# Designing a minibinder against a VapC9 PIN-like protein

The target is a VapC9 PIN-like domain-containing protein from the archaeal family Nitrosopumilaceae. The site spans several of its helices, a strand and the neighbouring loops, mixing small or hydrophobic side chains with many arginines.

Target sequence: MARVVCDTSFLIHLATRRIHNIDSLEAEVGQVRFAVPLQVVSELRGLRRDPARSAGAGAALERAAPMERIKIPGDTADGALAAHAGSGVIIATMDRGLKRRVREAGGSVMSFHGDRIVLETH

The starting binder has 63 residues and three helices: NEEEEEEDEEFFSQFSKKLLKAVLNYQRDFYADEAESDEPGAEENAKTLARQIRVVKKILAKR

This is the structural model for those sequences.
């Protein structure tokens, strides 16, 4: 079982595109259990206030509804996720800066490559 | 390719007009980020997003 902590960019991708490989991903990395920090939920709720972004943020919140909510220290989603990252921690993100910070902390990055979700090895 | 475009069309046609407009905004922002990135998968993401942007625009034009 692999616990995967999501950021906002990943959840929006997850809610708004088709995924070709969900079954094969779990065969490769074990059962995936997504979790979402409270800061990410707050960020998505903030995006609901922008009429242009609202429906997409709503879709992301709906997709995240069955996920475990977690508390991690930090004021912002990006800062909290970067500080949380470490050996054995998988962060799902599309954000280039966060990917780099996660890898520097010794964590693993999960992301979309095209229509597939992959566990990046560096 | 034509098969991937047909799959995208089938998928996005299920979305409301309001959601498709929001999706298009996110897709454009994501495309801009991926097009400037040298991260693994960025080139593939940019190509995928460009295809999806075209499909979403096509669906919106018909409505």
């Amino acid at each position: 079982m692999a616990r995967v902590v999501c950021d906002t960019s990943f959840l929006i991708h997850l809610a708004t595109r088709r995924i070709h490989n969900i079954d094969s991903l779990e065969a490769e990395v074990g059962q995936v259990r997504f979790a979402v920090p409270l800061q990410v939920v707050s960020e998505l709720r903030g995006l609901r206030r922008d009429p242009a972004r609202s429906a997409g943020a709503g879709a992301a919140l709906e997709r995240a509804a069955p996920m475990e909510r977690i508390k991690i220290p930090g004021d912002t989603a990006d800062g909290a996720l970067a500080a949380h990252a470490g050996s054995g921690v998988i962060i799902a993100t599309m954000d280039r800066g966060l990917k780099r910070r996660v890898r520097e902390a010794g964590g693993s990055v999960m992301s979309f490559h095209g229509d597939r979700i992959v566990l990046e090895t560096h | 390719n034509e098969e991937e475009e047909e799959e995208d069309e089938e998928f996005f046609s299920q979305f409301s007009k309001k959601l498709l407009k929001a999706v298009l905004n996110y897709q454009r922002d994501f495309y801009a980020d991926e097009a400037e990135s040298d991260e693994p998968g960025a080139e593939e993401n940019a190509k995928t997003l460009a295809r999806q942007i075209r499909v979403v625009k096509k669906i919106l034009a018909k409505r």

All structures here are computed, and each verdict on binding comes from assessing the modelled interface, not from an experiment. Every variant is built on the best design so far and compared with it.

## The start of helix 3 and the core of helix 2

The first variant combines Gly41→Leu and Glu44→Asp, which according to the structural model decreases binding. Leu41, in the loop before helix 3, reaches the target's His113 and Glu120, where glycine only grazed His113. Asp44 gains a hydrogen bond to His113 but gives up glutamate's contact with target Gly114, and the binder's Pro40 loses its backbone hydrogen bond to His113. The new contacts apparently don't cover the losses, though either mutation could be responsible.

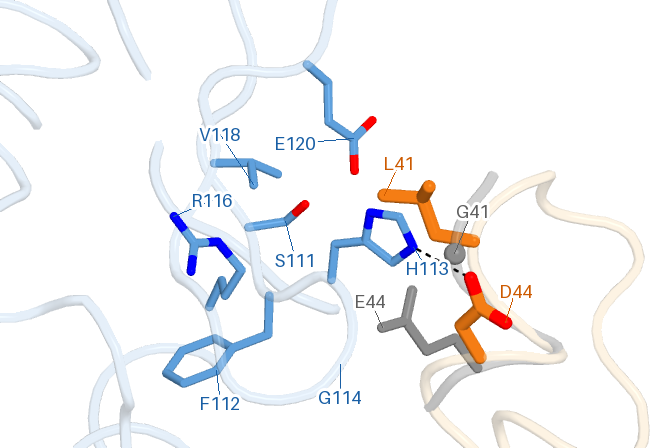
Gly41→Leu and Glu44→Asp near target His113, Gly114 and Glu120, with old side chains in gray, new ones in orange and target residues in blue. These views use one predicted model apiece and draw its polar contacts as dashes; a bond that most other predictions lack is treated as absent in the text.

Carrying Phe30→Tyr and Leu49→Phe, the binder probably binds no differently from the best design so far. In helix 2, Phe30 rests against the target's Ile12 and His13, while tyrosine keeps only His13. In helix 3, Phe49 reaches target His13 and Arg17, where leucine had no lasting contact. The gain and loss may cancel.

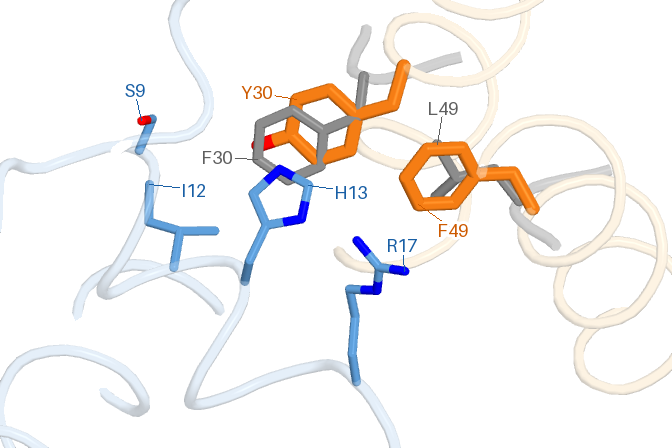
Phe30→Tyr and Leu49→Phe with target Ile12, His13 and Arg17.

If Val23→Ile and Leu49→Val are introduced, binding is expected to weaken sharply. Ile23 still meets the target's Thr16, and Val49 just brushes its Arg17. However, the binder's Tyr26 loses its hold on target Gly56 and the Arg53 backbone, and its Phe30 shifts from Ile12 to Met94. Isoleucine's extra carbon may displace helix 2, but this pair doesn't isolate that effect.

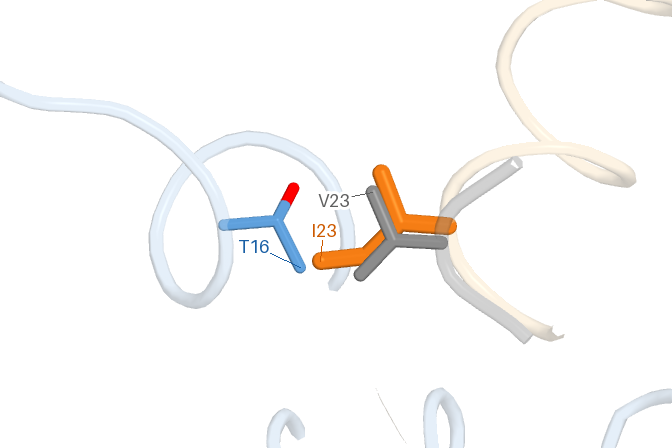
Val23→Ile beside target Thr16.

The model has Lys18→Pro with Leu49→Ile leaving binding essentially unaffected. Lysine and proline both only skim the target's Ala55, and neither residue at position 49 makes a persistent contact. Proline is probably tolerated because it sits near the start of helix 2, where its missing backbone NH matters little.

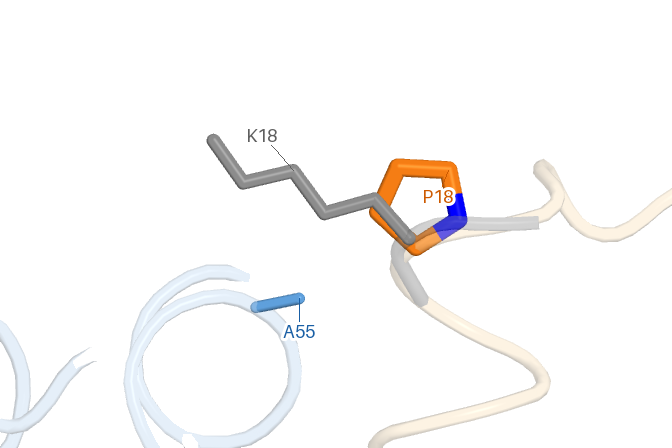
Lys18→Pro beside target Ala55.

## Around target Thr16 and the neighbouring helix

With Phe15→Val and Asp38→Ser, the binder is probably much weaker. Phe15, in the loop after helix 1, lies against the target's Thr16. Valine doesn't reach it, and the binder's Phe11 loses that contact too. Loop position 38 has no stable contact either way, so uncovering Thr16 is the more visible explanation, although Asp38 could help shape its loop.

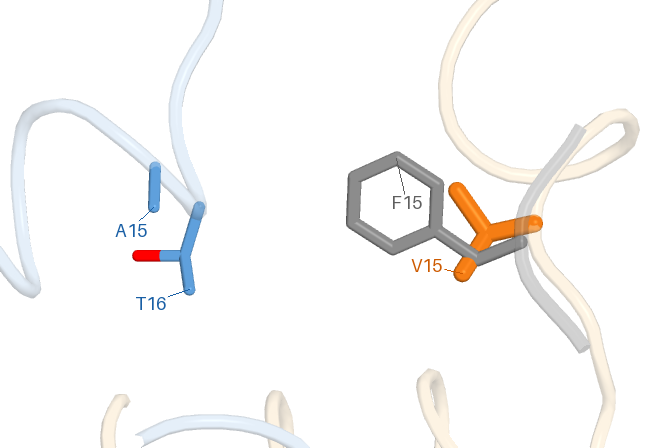
Phe15→Val near target Ala15 and Thr16.

Introduce Phe15→Leu and Asn45→Leu, and predicted binding drops steeply. The model can't place this binder reliably, so there are no new contacts to read. Originally, Phe15 covers the target's Thr16, while Asn45 in helix 3 touches its His113 and hydrogen-bonds to the backbone of Phe112 and Gly114. A leucine side chain can't make those bonds, but the loss of the aromatic ring may matter as well.

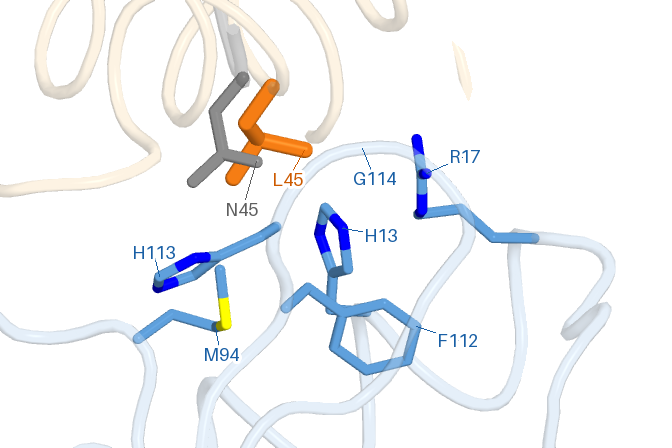
Asn45→Leu among target Phe112, His113 and Gly114.

According to the model, Tyr26→Val with Arg51→Lys greatly decreases binding. Tyr26 fits against the target's Ile12, Arg53 and Gly56 and hydrogen-bonds to the Arg53 backbone, whereas valine only grazes Ile12 and Thr16. In helix 3, Lys51 fails to keep arginine's salt bridge to target Asp115 despite having the same charge. Both replacements are shorter, and both plausibly contribute.

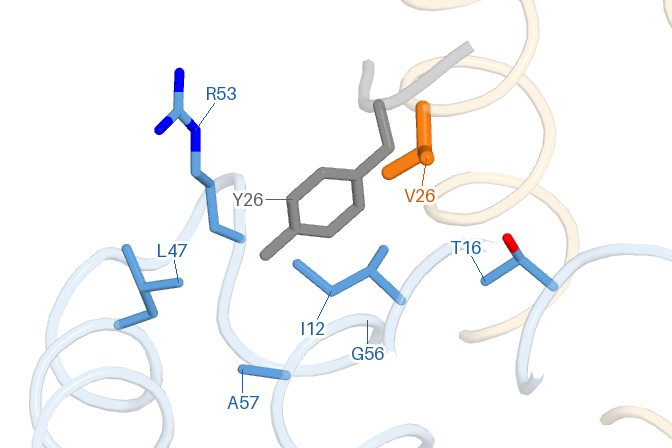
Tyr26→Val with target Ile12, Thr16, Arg53 and Gly56.

Carrying Leu19→Phe and Phe30→Tyr, the binder is likely weaker than the best design so far. Phe19 in helix 2 keeps leucine's contact with the target's Ala55 and adds Ala59, while Tyr30 this time retains both Ile12 and His13. The contacts don't explain the decline well. Tyr30 was tolerated in an earlier pairing, which casts some suspicion on the bulkier Phe19.

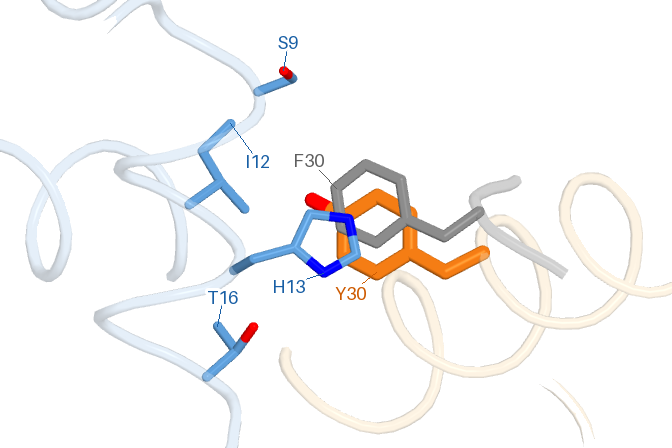
Phe30→Tyr with target Ile12, His13 and Thr16.

## The polar rim and the loop before helix 3

If Glu4→Asp is introduced, binding should stay about the same. Glu4, near the start of helix 1, has no regular partner, and aspartate sits near the target's Asp115. That like-charge pairing seems to cost little, perhaps because water screens it at the edge of the interface.

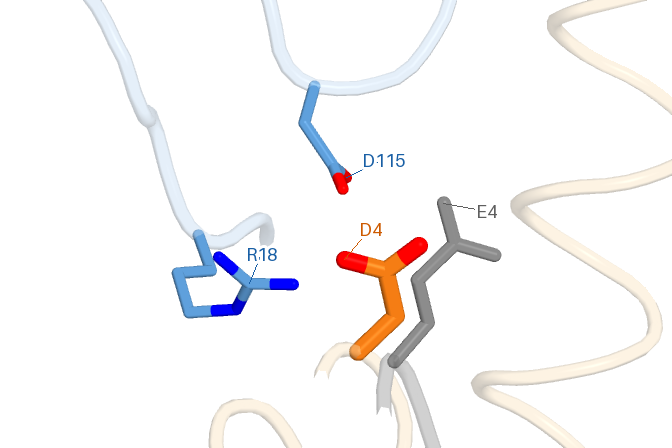
Glu4→Asp near target Arg18 and Asp115.

Glu39→Arg causes a large drop in modelled binding, and no dependable bound arrangement emerges. The original glutamate, in the loop before helix 3, leans on the target's Arg96 and forms a salt bridge with its Arg103. Although target Glu120 is also close, the patch is mostly positive, so an arginine here is probably repelled.

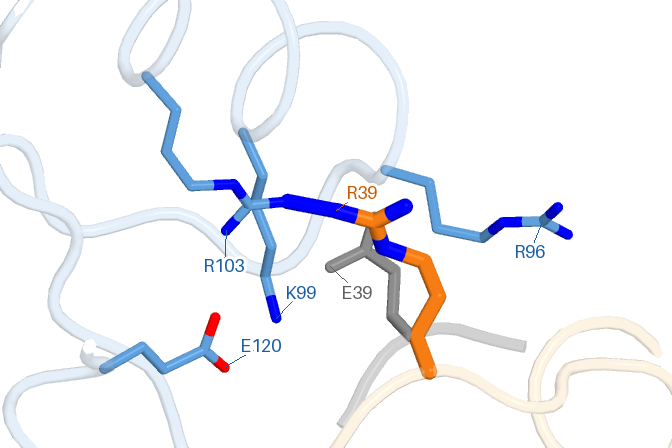
Glu39→Arg facing target Arg96, Lys99, Arg103 and Glu120.

With Asn25→Gln, the binder probably binds about as well as before. Asn25 in helix 2 hydrogen-bonds to the backbone of the target's Ala52, while the longer glutamine only brushes its Arg53. Either that bond is worth little, or a new salt bridge from binder Glu44 to target Arg116 compensates.

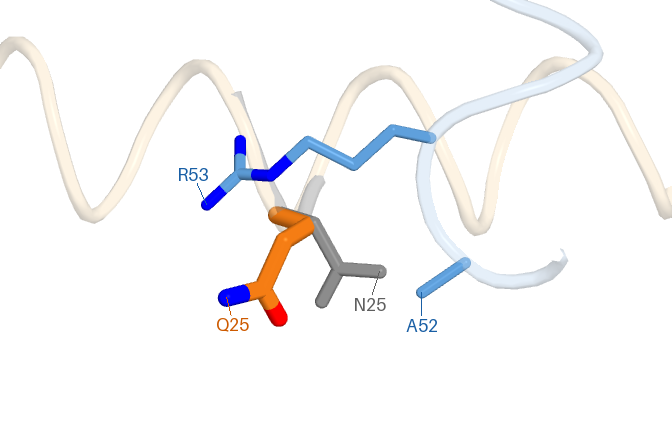
Asn25→Gln beside target Ala52 and Arg53.

Introducing Gly41→Pro is predicted to improve binding. Proline settles against the target's His113, which glycine hardly reached. Leucine also touched His113, in a weaker variant that included Asp44, so proline's advantage may lie in stiffening the loop as well. Elsewhere, binder Phe12 takes over target Arg17 from Phe11, and binder Gln27 bonds to the Thr16 backbone, but those gains also appear in weaker variants. This becomes the best design so far, and Pro41 is carried forward.

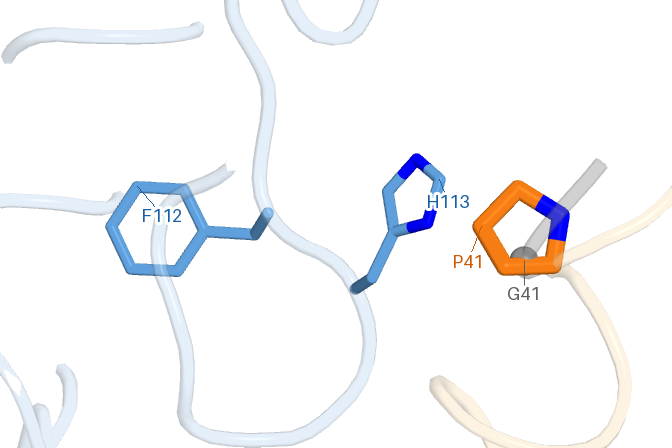
Gly41→Pro beside target Phe112 and His113.

## The face formed by helices 1 and 2

According to the structural model, Ala22→Leu severely decreases binding. Ala22 in helix 2 sits directly against the target's Ala55, and with leucine the model finds no convincing way to dock the binder. Two alanines let helices approach closely, so the likely problem is lack of room.

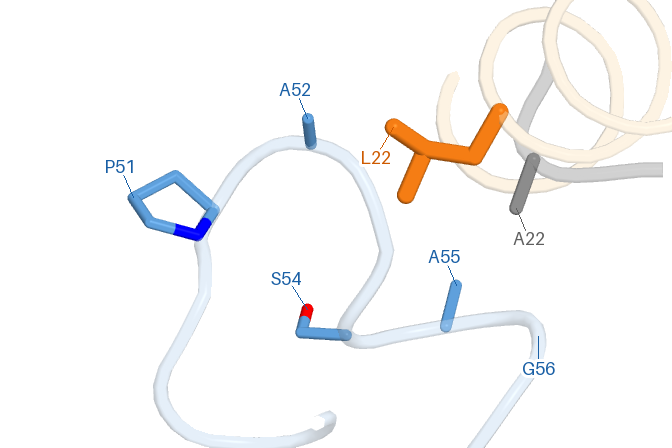
Ala22→Leu facing target Ala52, Ala55 and Gly56.

Carrying Phe11→Glu and Tyr26→Asp, the binder is probably far weaker than the best design so far. Glu11 in helix 1 keeps phenylalanine's contact with the target's Arg18 and adds a hydrogen bond to its backbone, but binder Glu7 and Asp8 lose their salt bridges to that arginine. Asp26 makes only glancing contacts where tyrosine covered target Ile12, Thr16, Arg53 and Gly56. Negative charge seems a poor substitute for these rings even among arginines, though their separate shares are unknown.

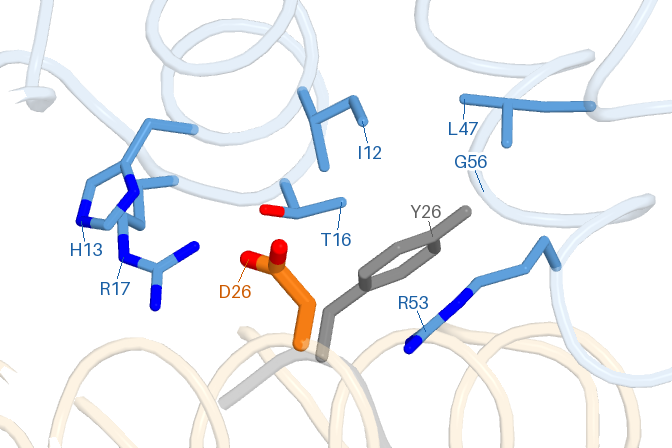
Tyr26→Asp with target Ile12, Thr16, Arg53 and Gly56.

If Phe12→Tyr and Phe30→Trp are introduced, binding is expected to improve. Tyr12 in helix 1 trades phenylalanine's contact with the target's Arg17 for a hydrogen bond to the Thr16 backbone, which binder Gln27 gives up. Trp30 keeps target Ile12 and His13 and extends to Arg17, whose flat, charged group generally pairs well with an indole ring. The binder's Phe11 and Phe15 also return to Thr16. The aromatic cluster seems to fit more fully, although neither mutation can take sole credit. Both join Pro41 in the best design so far.

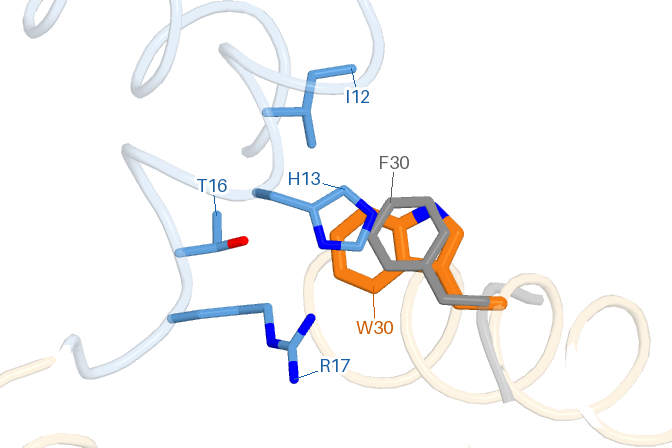
Phe30→Trp against target Ile12, His13, Thr16 and Arg17.

## Around target Arg53 and Asp115

In the model, Asp29→Glu leaves binding about where it was. Either acid at this helix 2 position forms a salt bridge with the target's Arg53, suggesting that the flexible arginine accommodates both lengths. Binder Tyr26 loses its hydrogen bond to the Arg53 backbone without evident cost.

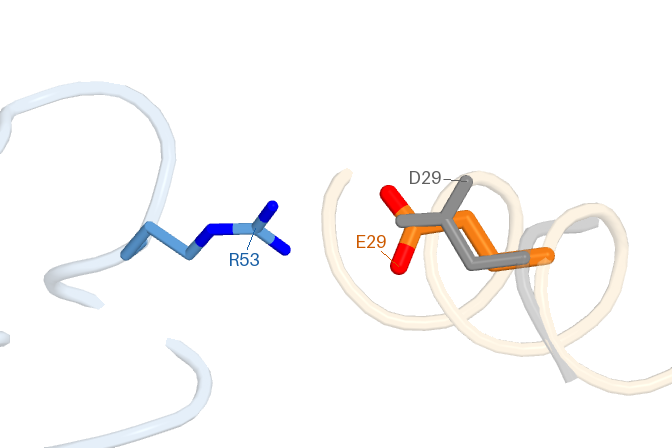
Asp29→Glu beside target Arg53.

With Thr48→Ser, the binder is likely neither stronger nor weaker. Serine keeps threonine's contact from helix 3 to the target's Gly114 and adds hydrogen bonds to its Arg17 and Asp115. Meanwhile, binder Glu39 loses a salt bridge it had been making with target Arg100. New polar bonds may gain little when they replace bonds to water.

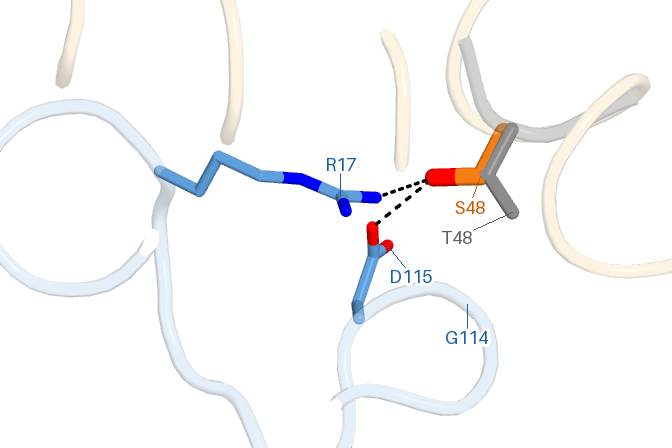
Thr48→Ser with target Arg17, Gly114 and Asp115.

Introduce Asp29→Glu together with Pro40→Glu, and binding should again hold roughly steady. Glu29 preserves the salt bridge to the target's Arg53, and loop position 40 has no sustained contact with either side chain. Since Glu29 alone was neutral, Pro40 appears replaceable in this design.

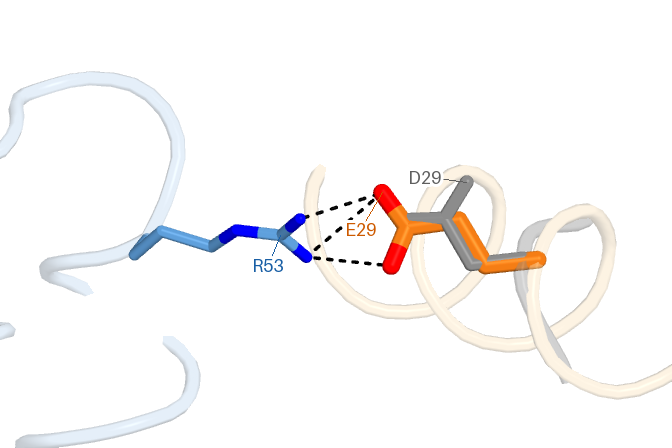
Asp29→Glu with target Arg53.

Glu4→Asp, now on the updated binder, has no appreciable effect on predicted binding. Both acids sit near the target's Asp115, so shortening the side chain leaves the like-charge pairing in place.

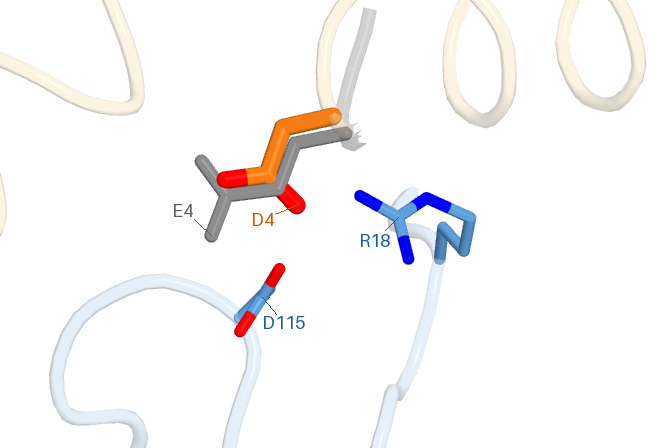
Glu4→Asp with target Arg18 and Asp115.

## The resulting complex

The best design overall carries Phe12→Tyr, Phe30→Trp and Gly41→Pro. It is predicted to bind better than the starting design, and its interface is modelled with confidence.

Final sequence: NEEEEEEDEEFYSQFSKKLLKAVLNYQRDWYADEAESDEPPAEENAKTLARQIRVVKKILAKR

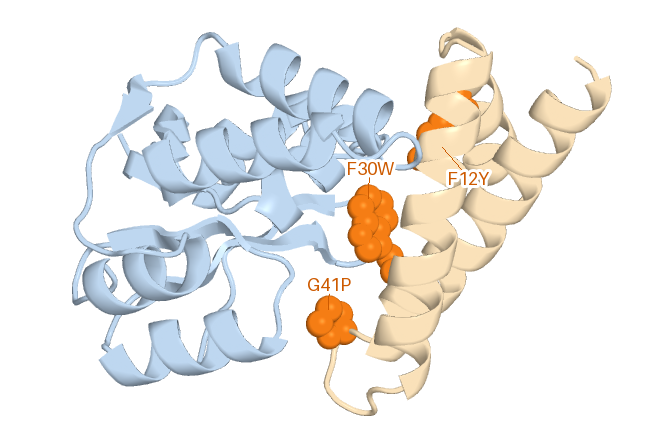
The whole final complex, with the target in pale blue, the binder in pale orange and side chains that differ from the start as orange spheres.

## What this target wants from a binder

The predictions favor an aromatic cluster over the target's Ile12, His13 and Thr16 through Arg18, supplied by binder Phe11, Tyr12, Phe15, Tyr26 and Trp30. Every variant that removes a ring at position 11, 15 or 26 is predicted to be much weaker, though each also carries another mutation.

Helix 2 appears to need a close fit. Keep binder Ala22 small, and be wary of enlarging Leu19 or Val23. Against target His113 through Asp115, the models favor proline at binder position 41 and support retaining Glu44, the backbone-bonding Asn45 and the salt-bridging Arg51.

Around the rim, the favored design sets acids against target arginines: Glu7 and Asp8 against Arg18, either acid at position 29 against Arg53, Asp33 and Glu34 against Arg96, and Glu39 against Arg100. The substitutions tried at binder positions 4, 18, 25, 40 and 48 make little predicted difference. The clearest things to avoid are bulk at position 22 and positive charge at position 39.